Our target is a TfoX N-terminal domain-containing protein from an unclassified member of Candidatus Gracilibacteria. The site we are looking at is built from strands and loops, where aromatic side chains and methionines lie among lysines and arginines.

Here is the target sequence: MKKELPGFLEYFYEDILGGNTNYSIRKMFNGYGIFKNKKMFAYYKDDGLYFRTNPFNKDDDKENQMQYTRNGKTVFLPYFKVDESILEDNEELEKWIKSSLDY

And here is our starting design, a helical minibinder of 70 residues: NKFKEKLAKVIKYIEENYGTEVAIFASTVVTALLKAGIEDKEDIADALAEAVEEDPEEVKKKTLEILSSQ

Computed backbone of the complex, before any changes:
């Protein structure tokens, strides 16, 4: 039996991505990897959706960058939280997905 | 560069057991840890184990074994 996805990810896949089978979601580490044609472009963790670094988000605030503290040091991953306005605009979303895949 | 060679073996282990996609993300995590100055094998093993839902204890154990090898 397939493991239950967070409600946002079910909505994201079915409604925002239109159930397109070129996309897939896989539980990975403490979150979920989101793929197009087996290439990861986003990661979902702690109720946040993060896009891999791309030309649109490369200069975004560090507050929006995926991070955690380990041994007193802050570890930054190359993923930035995406603004909800992007998710509400399918044309922009497609540009962001392509940018994260290609950059 | 024995340490980086051992890290490459860890990533290979993850690829063989959990797939290429997981291994690519694991490599990203390791790179970020090193960039932050975290090179302790326990910290690296803990970071990799935290995320593998299926086998976190096995991932930690194998990572430590590989990083501690001769």
């Amino acid at each position: 039996m397939k493991k239950e996805l967070p409600g946002f990810l079910e909505y994201f896949y079915e409604d925002i991505l239109g159930g397109n089978t070129n996309y897939s979601i896989r539980k990975m580490f403490n979150g979920y990897g989101i793929f197009k044609n087996k290439k990861m472009f986003a990661y979902y963790k702690d109720d946040g959706l993060y896009f891999r670094t791309n030309p649109f988000n490369k200069d975004d605030d560090k507050e929006n960058q995926m991070q955690y503290t380990r041994n007193g040091k802050t570890v930054f991953l190359p993923y930035f939280k995406v603004d909800e306005s992007i998710l509400e605009d399918n044309e922009e979303l497609e540009k962001w997905i392509k940018s994260s895949l290609d950059y | 560069n024995k340490f980086k060679e051992k890290l490459a073996k860890v990533i290979k282990y993850i690829e063989e057991n959990y797939g290429t996609e997981v291994a690519i993300f694991a490599s990203t995590v390791v790179t970020a840890l090193l960039k932050a100055g975290i090179e302790d094998k326990e910290d690296i093993a803990d970071a990799l184990a935290e995320a593998v839902e299926e086998d976190p204890e096995e991932v930690k154990k194998k990572t430590l074994e590989i990083l501690s090898s001769q």

The binder's second helix lays F25 against a hydrophobic patch on the target, while its third helix reaches the target's F29, R70 and N71. The structures we will discuss are computed, and every effect on binding comes from a calculated assessment of the interface, not from an experiment.

## Design 1: F25I

We begin in helix 2 with F25I, which is predicted to leave the stability of the complex about the same. The phenylalanine lies against the target's M28, F29, M40, Y43 and Y79, whereas isoleucine reaches only the methionines. A smaller hydrophobic side chain apparently suffices, but it offers no advantage, so the starting design remains the current lead.

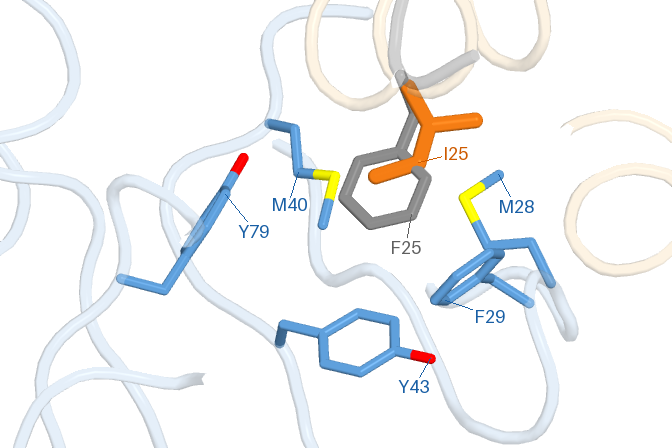
F25I, with the old side chain in gray, the new one in orange, and target residues M28, F29, M40, Y43 and Y79 in blue. These views use one predicted model apiece and draw its polar contacts as dashes; some don't hold up in repeat predictions, and the text doesn't count them.

## Design 2: D43Y

In helix 3, the replacement D43Y is predicted to destabilize the complex. The aspartate forms a hydrogen bond with the target's N71. With tyrosine, the binder cannot be placed reliably, so we have no new contacts to read. Perhaps the large ring fits poorly beside that target loop.

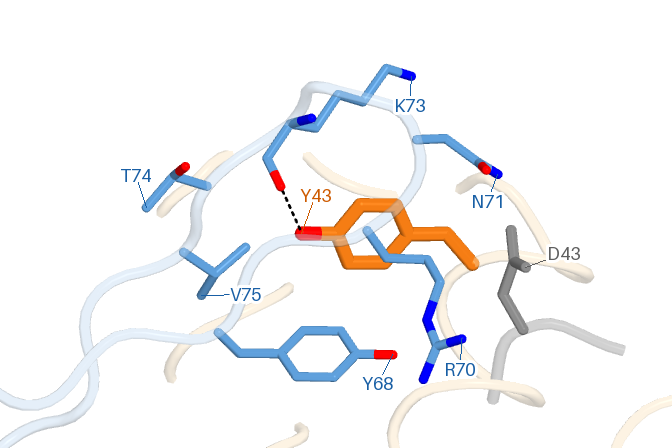
D43Y beside target residues Y68, R70, N71 and K73.

## Design 3: A32I and E50K

Now we pair A32I in helix 2 with E50K in helix 3, and the prediction is a strongly destabilized complex. The alanine only grazes the target's V75, F76 and L77, and the glutamate forms a salt bridge with its R70. The variant's binding geometry is uncertain. Isoleucine might crowd the surface and lysine might repel the arginine, but we cannot separate the two effects.

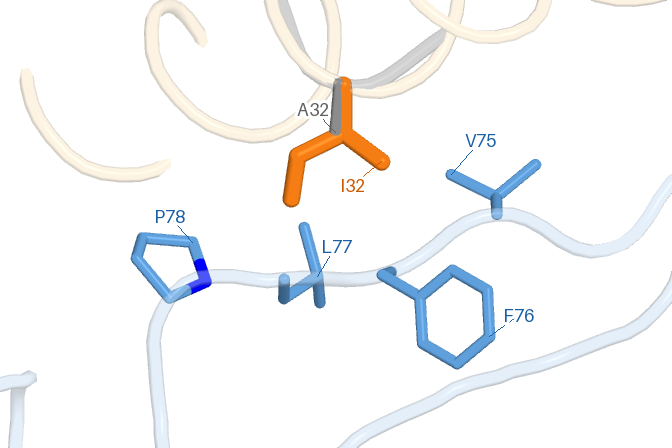
A32I, laid onto the earlier design's pose, with target residues V75, F76, L77 and P78.

## Design 4: D46E and E50W

Two replacements in helix 3, D46E and E50W, are together predicted to destabilize the complex. Both original residues face the target's R70, with D46 just brushing it and E50 pairing with its charge. Again, no trustworthy placement emerges. Trading a salt bridge for a bulky, uncharged ring is a plausible cause, though this design alone cannot establish it.

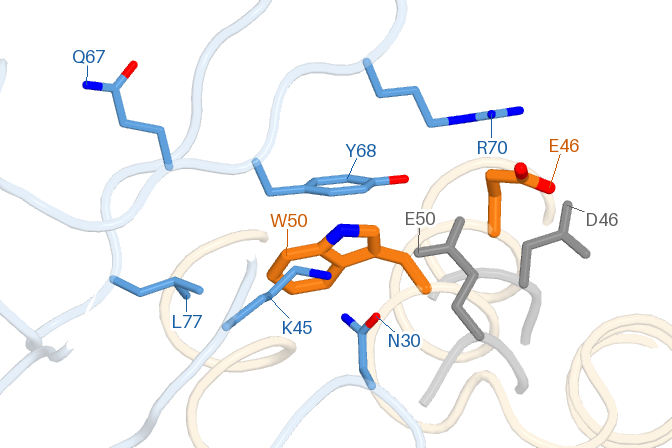
E50W and D46E near target residues N30, Q67, Y68, R70 and L77.

## Design 5: I24Q

Back in helix 2, I24Q is predicted to stabilize the complex by a large margin. The isoleucine has no consistent partner on the target. Glutamine hydrogen-bonds to the backbone of the target's K38 and M40, and elsewhere the binder's A47 settles against the target's R70.

Think about what an amide offers: it can donate and accept hydrogen bonds, and a hydrocarbon can do neither. The gain probably comes from giving those backbone groups a partner. This design becomes the current lead.

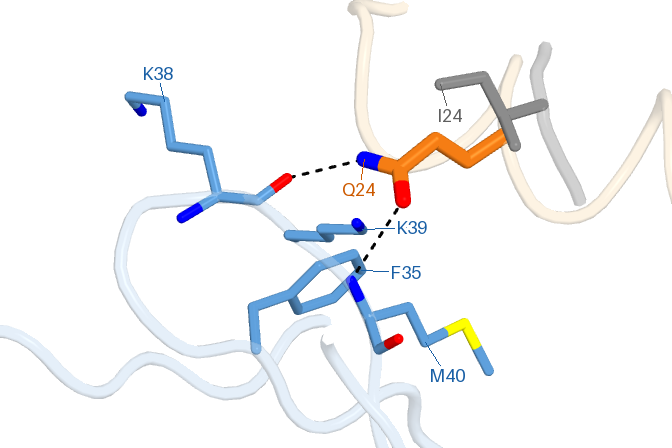
I24Q with target residues F35, K38, K39 and M40.

## Design 6: V22F and G37L

Combining V22F in helix 2 with G37L in the following loop is predicted to destabilize the complex. Valine only skims the target's R26, M28 and F29, while phenylalanine rests against R26 and M28. Binder position 37 keeps its backbone hydrogen bond to the target's K73.

Elsewhere, the binder's E21 gains contact with target K38, but its F25 loses target Y79 and its A51 stops packing against target F29. The added bulk may shift the binder, although either replacement could be responsible.

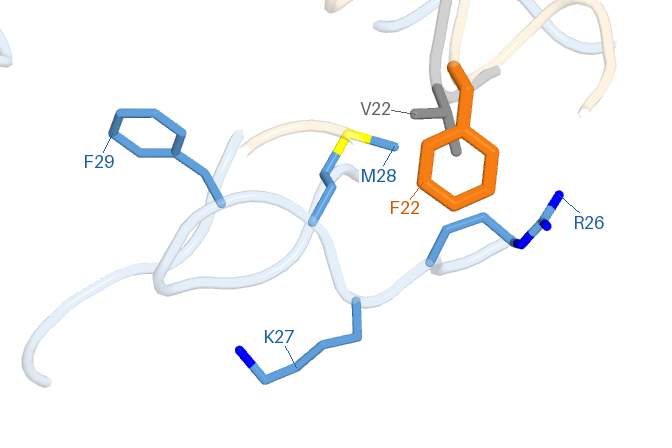
V22F alongside target residues R26, K27, M28 and F29.

## Design 7: F25D and E53D

Next come F25D in helix 2 and E53D in the loop after helix 3, with a predicted destabilization of the complex. The shorter acid at position 53 preserves the salt bridge to the target's K27. Aspartate at 25, however, retains only M28 of the target's hydrophobic patch. I suspect the cost lies in putting a charge against nonpolar side chains, but neither replacement is tested alone.

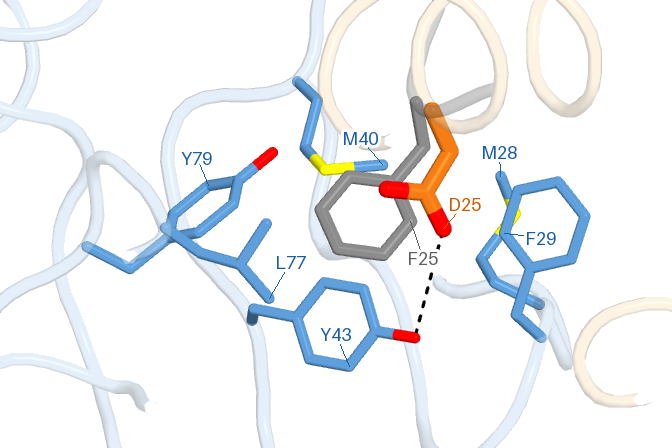
F25D amid target residues M28, F29, M40, Y43, L77 and Y79.

## Design 8: V22I and A47D

Together, V22I in helix 2 and A47D in helix 3 are predicted to stabilize the complex. Isoleucine turns valine's glancing contact into packing against the target's R26 and M28. Where alanine simply leans on the target's R70, aspartate forms a salt bridge with it, and also packs against and hydrogen-bonds to the target's Y68. The binder's D43 gains contact with that arginine too.

A carboxylate suits an arginine and a tyrosine hydroxyl, and a slightly longer hydrocarbon can fill a small gap, so either replacement may contribute. Both join Q24 in the current lead.

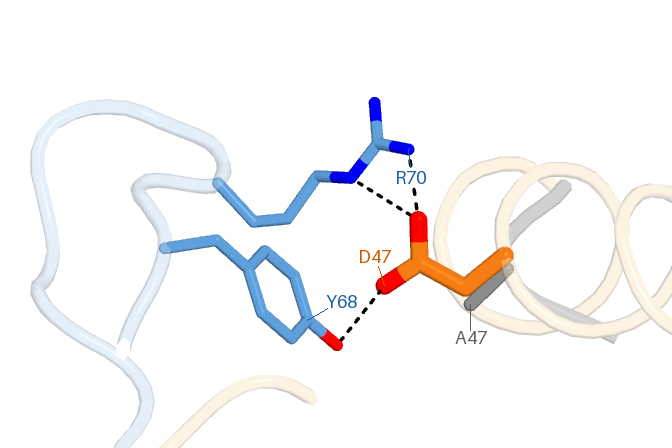
A47D with the target's Y68 and R70.

## Design 9: I22M and I38R

With I22M in helix 2 and I38R in the loop after it, the complex is predicted to be greatly destabilized. Methionine keeps isoleucine's partners, the target's R26 and M28. At position 38, arginine still lies against the target's K73 but exchanges packing on its R70 for a hydrogen bond to that residue's backbone.

The binder's D47 and E50 gain contacts with target R70, yet its F25 loses target Y43 and Y79, and its A26 loses target F29. A positive charge beside two basic residues may unsettle the interface, though methionine could share the blame.

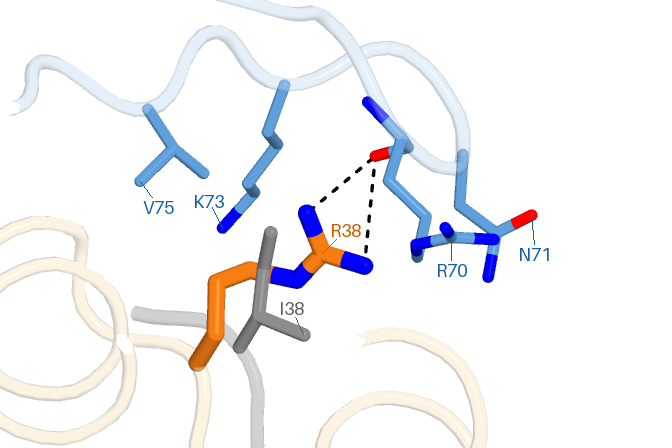
I38R next to target residues R70, N71, K73 and V75.

## Design 10: I38D

At the same loop position, I38D is predicted to destabilize the complex. Isoleucine packs against the target's R70 and K73, while aspartate hardly reaches them or N71. At the target's F29, the binder gains a backbone hydrogen bond from A51 and loses packing from A26.

You might expect an acid to suit basic neighbors. But arginine and lysine also have long hydrocarbon stems, and this position seems better served by packing against those.

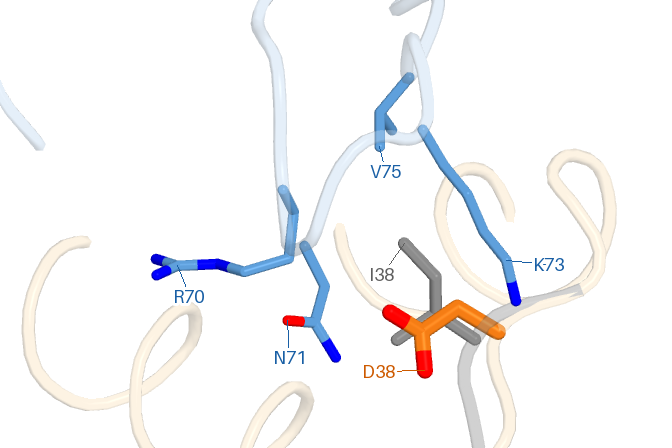
I38D among target residues R70, N71, K73 and V75.

## Design 11: E5R

Moving to helix 1, E5R makes essentially no difference to the predicted stability of the complex. Neither side chain holds a steady contact with the target, which probably explains why even a charge reversal is tolerated. We keep the current lead.

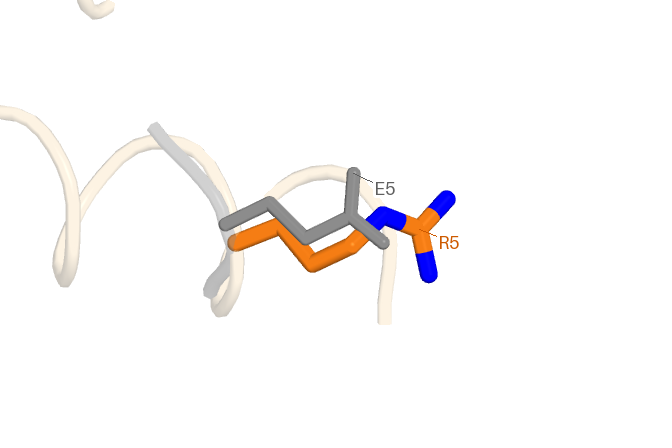
E5R, with no target residue close enough to be drawn.

## Design 12: D46E

On its own, D46E in helix 3 is predicted to be neutral for the complex. Both acids make only marginal contact with the target's R70, and the replacement is not kept. This points toward E50W as the trouble in design 4, although the surrounding sequence has since changed.

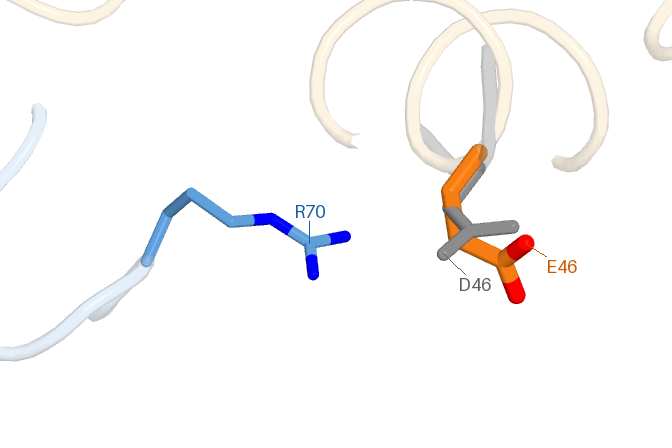
D46E and the target's R70.

## Design 13: A51V

At the end of helix 3, A51V is predicted to stabilize the complex. Alanine already touches the target's F29. Valine keeps that packing, and its backbone makes a hydrogen bond to the backbone of F29, one that alanine makes in the starting design but lacks in design 8.

Farther away, the binder's E21 gains a hydrogen bond to target S24 and packing against R26, and its Q24 meets target K39. In exchange, binder A26 and L48 release target F29, and binder E53 loses a salt bridge to target K3. The slightly larger side chain may seat the binder better overall. This is now the current lead.

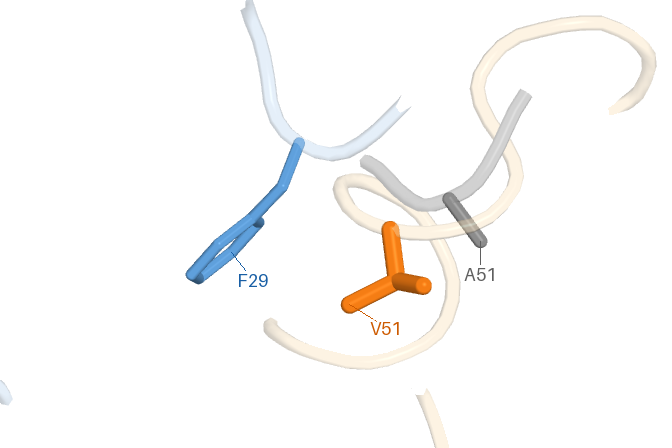
A51V beside the target's F29.

## Design 14: D46E

We try D46E in this new background, and the predicted stability of the complex hardly moves. This time glutamate does form a salt bridge with the target's R70, which aspartate only brushes, but the binder's E50 loses its own bridge to that arginine. One acid appears simply to take over from another, and we retain D46.

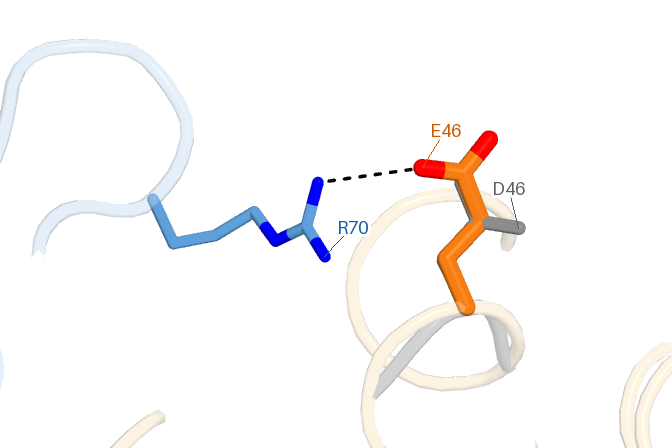
D46E shown with target residue R70.

## Design 15: D46T and E54N

Pairing D46T in helix 3 with E54N in the next loop is predicted to destabilize the complex. Threonine, like aspartate, barely reaches the target's R70, and asparagine gives up glutamate's faint contact with its R26. These contacts do little to explain the result. Removing two negative charges near a basic surface may weaken longer-range attraction.

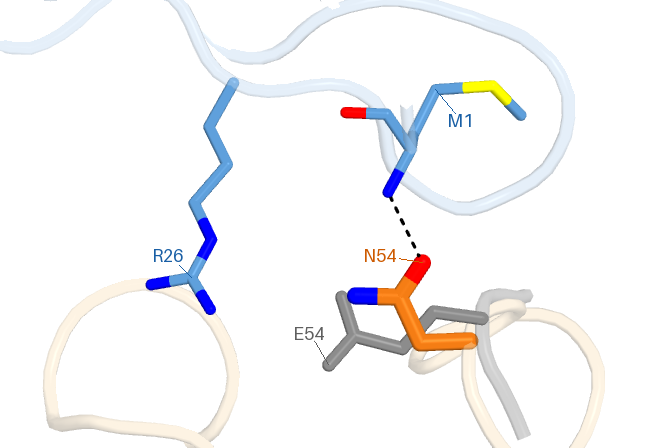
E54N with target residues M1 and R26.

## Design 16: E53N and P56Q

For E53N in that loop and P56Q in helix 4, the prediction is a complex of about equal stability. The glutamate packs against the target's K27 and M28, forms a salt bridge with K27, and hydrogen-bonds to the backbone of F29 and N30. Asparagine merely grazes K27 and F29, and neither residue at binder position 56 engages the target steadily.

The binder's E21 and I22 lose some contacts as well, so the contacts do not explain the unchanged outcome. Neither replacement goes forward.

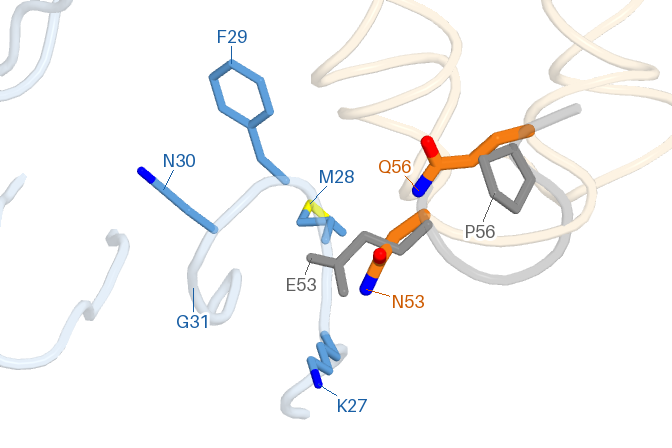
E53N and P56Q with target residues K27, M28, F29, N30 and G31.

## Design 17: F25P

Returning to helix 2, F25P is predicted to destabilize the complex. Proline keeps the target's M28 and M40 but loses its F29, Y43 and Y79. The binder's Y18 and E21 also lose contacts around target S24 and R26, although its D43 gains a salt bridge with target R70 and its D47 meets target F29.

Remember that isoleucine keeps the same methionines without a predicted penalty. The likelier problem is therefore the backbone, since proline lacks an amide hydrogen and tends to distort a helix.

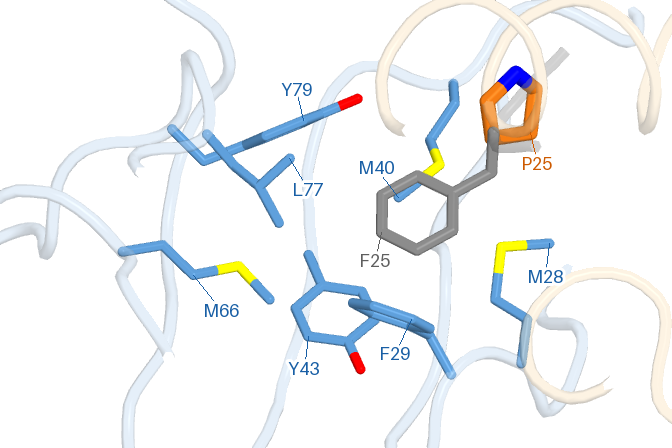
F25P facing target residues M28, F29, M40, Y43 and Y79.

## Design 18: D43H

In helix 3, D43H is predicted neither to stabilize nor to destabilize the complex appreciably. Histidine preserves aspartate's packing against the target's R70 and N71 but drops the hydrogen bond to N71. That bond seems dispensable here, so the earlier tyrosine result may reflect size or shape. The current lead stands.

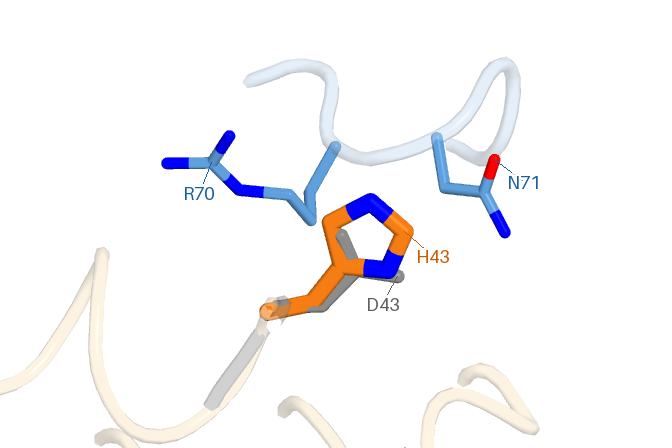
D43H with target residues R70 and N71.

## What this target wants

The best design overall is design 13, which carries V22I, I24Q, A47D and A51V. Its interface is modelled with confidence, and its complex is predicted to be far more stable than the starting one.

Here is its sequence: NKFKEKLAKVIKYIEENYGTEIAQFASTVVTALLKAGIEDKEDIADDLAEVVEEDPEEVKKKTLEILSSQ

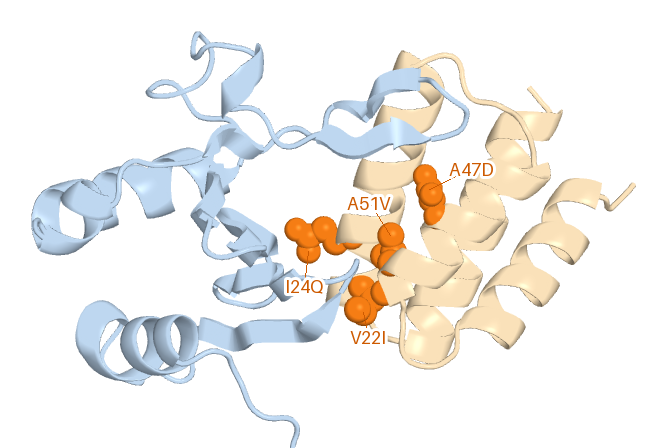
The whole final complex, with the target in pale blue, the binder in pale orange, and side chains that differ from the start as orange spheres.

The predictions favor a hydrophobic center with well-matched polar groups around it. In the center, they support phenylalanine or isoleucine at binder position 25 against the target's M28 and M40, and valine at 51 against its F29. At the edge, the clearest single gain is glutamine at 24, bonding to the target's backbone at K38 and M40. Isoleucine at 22 and aspartate at 47 are favored as a pair, the first packing against the target's R26 and M28, the second engaging its Y68 and R70.

Around that arginine, the predictions favor keeping a nonpolar side chain at binder position 38 and probably an acid at 50, while lengthening the acid at 46 adds nothing. The binder's E21 and E53 pair with the target's R26 and K27, though E53 appears replaceable.

They argue against proline at binder position 25, aspartate at 38 and tyrosine at 43. More tentatively, because these replacements come in pairs, they discourage a negative charge in the hydrophobic patch, new positive charges near the target's R70, and removing the binder's acids at 46 and 54 together.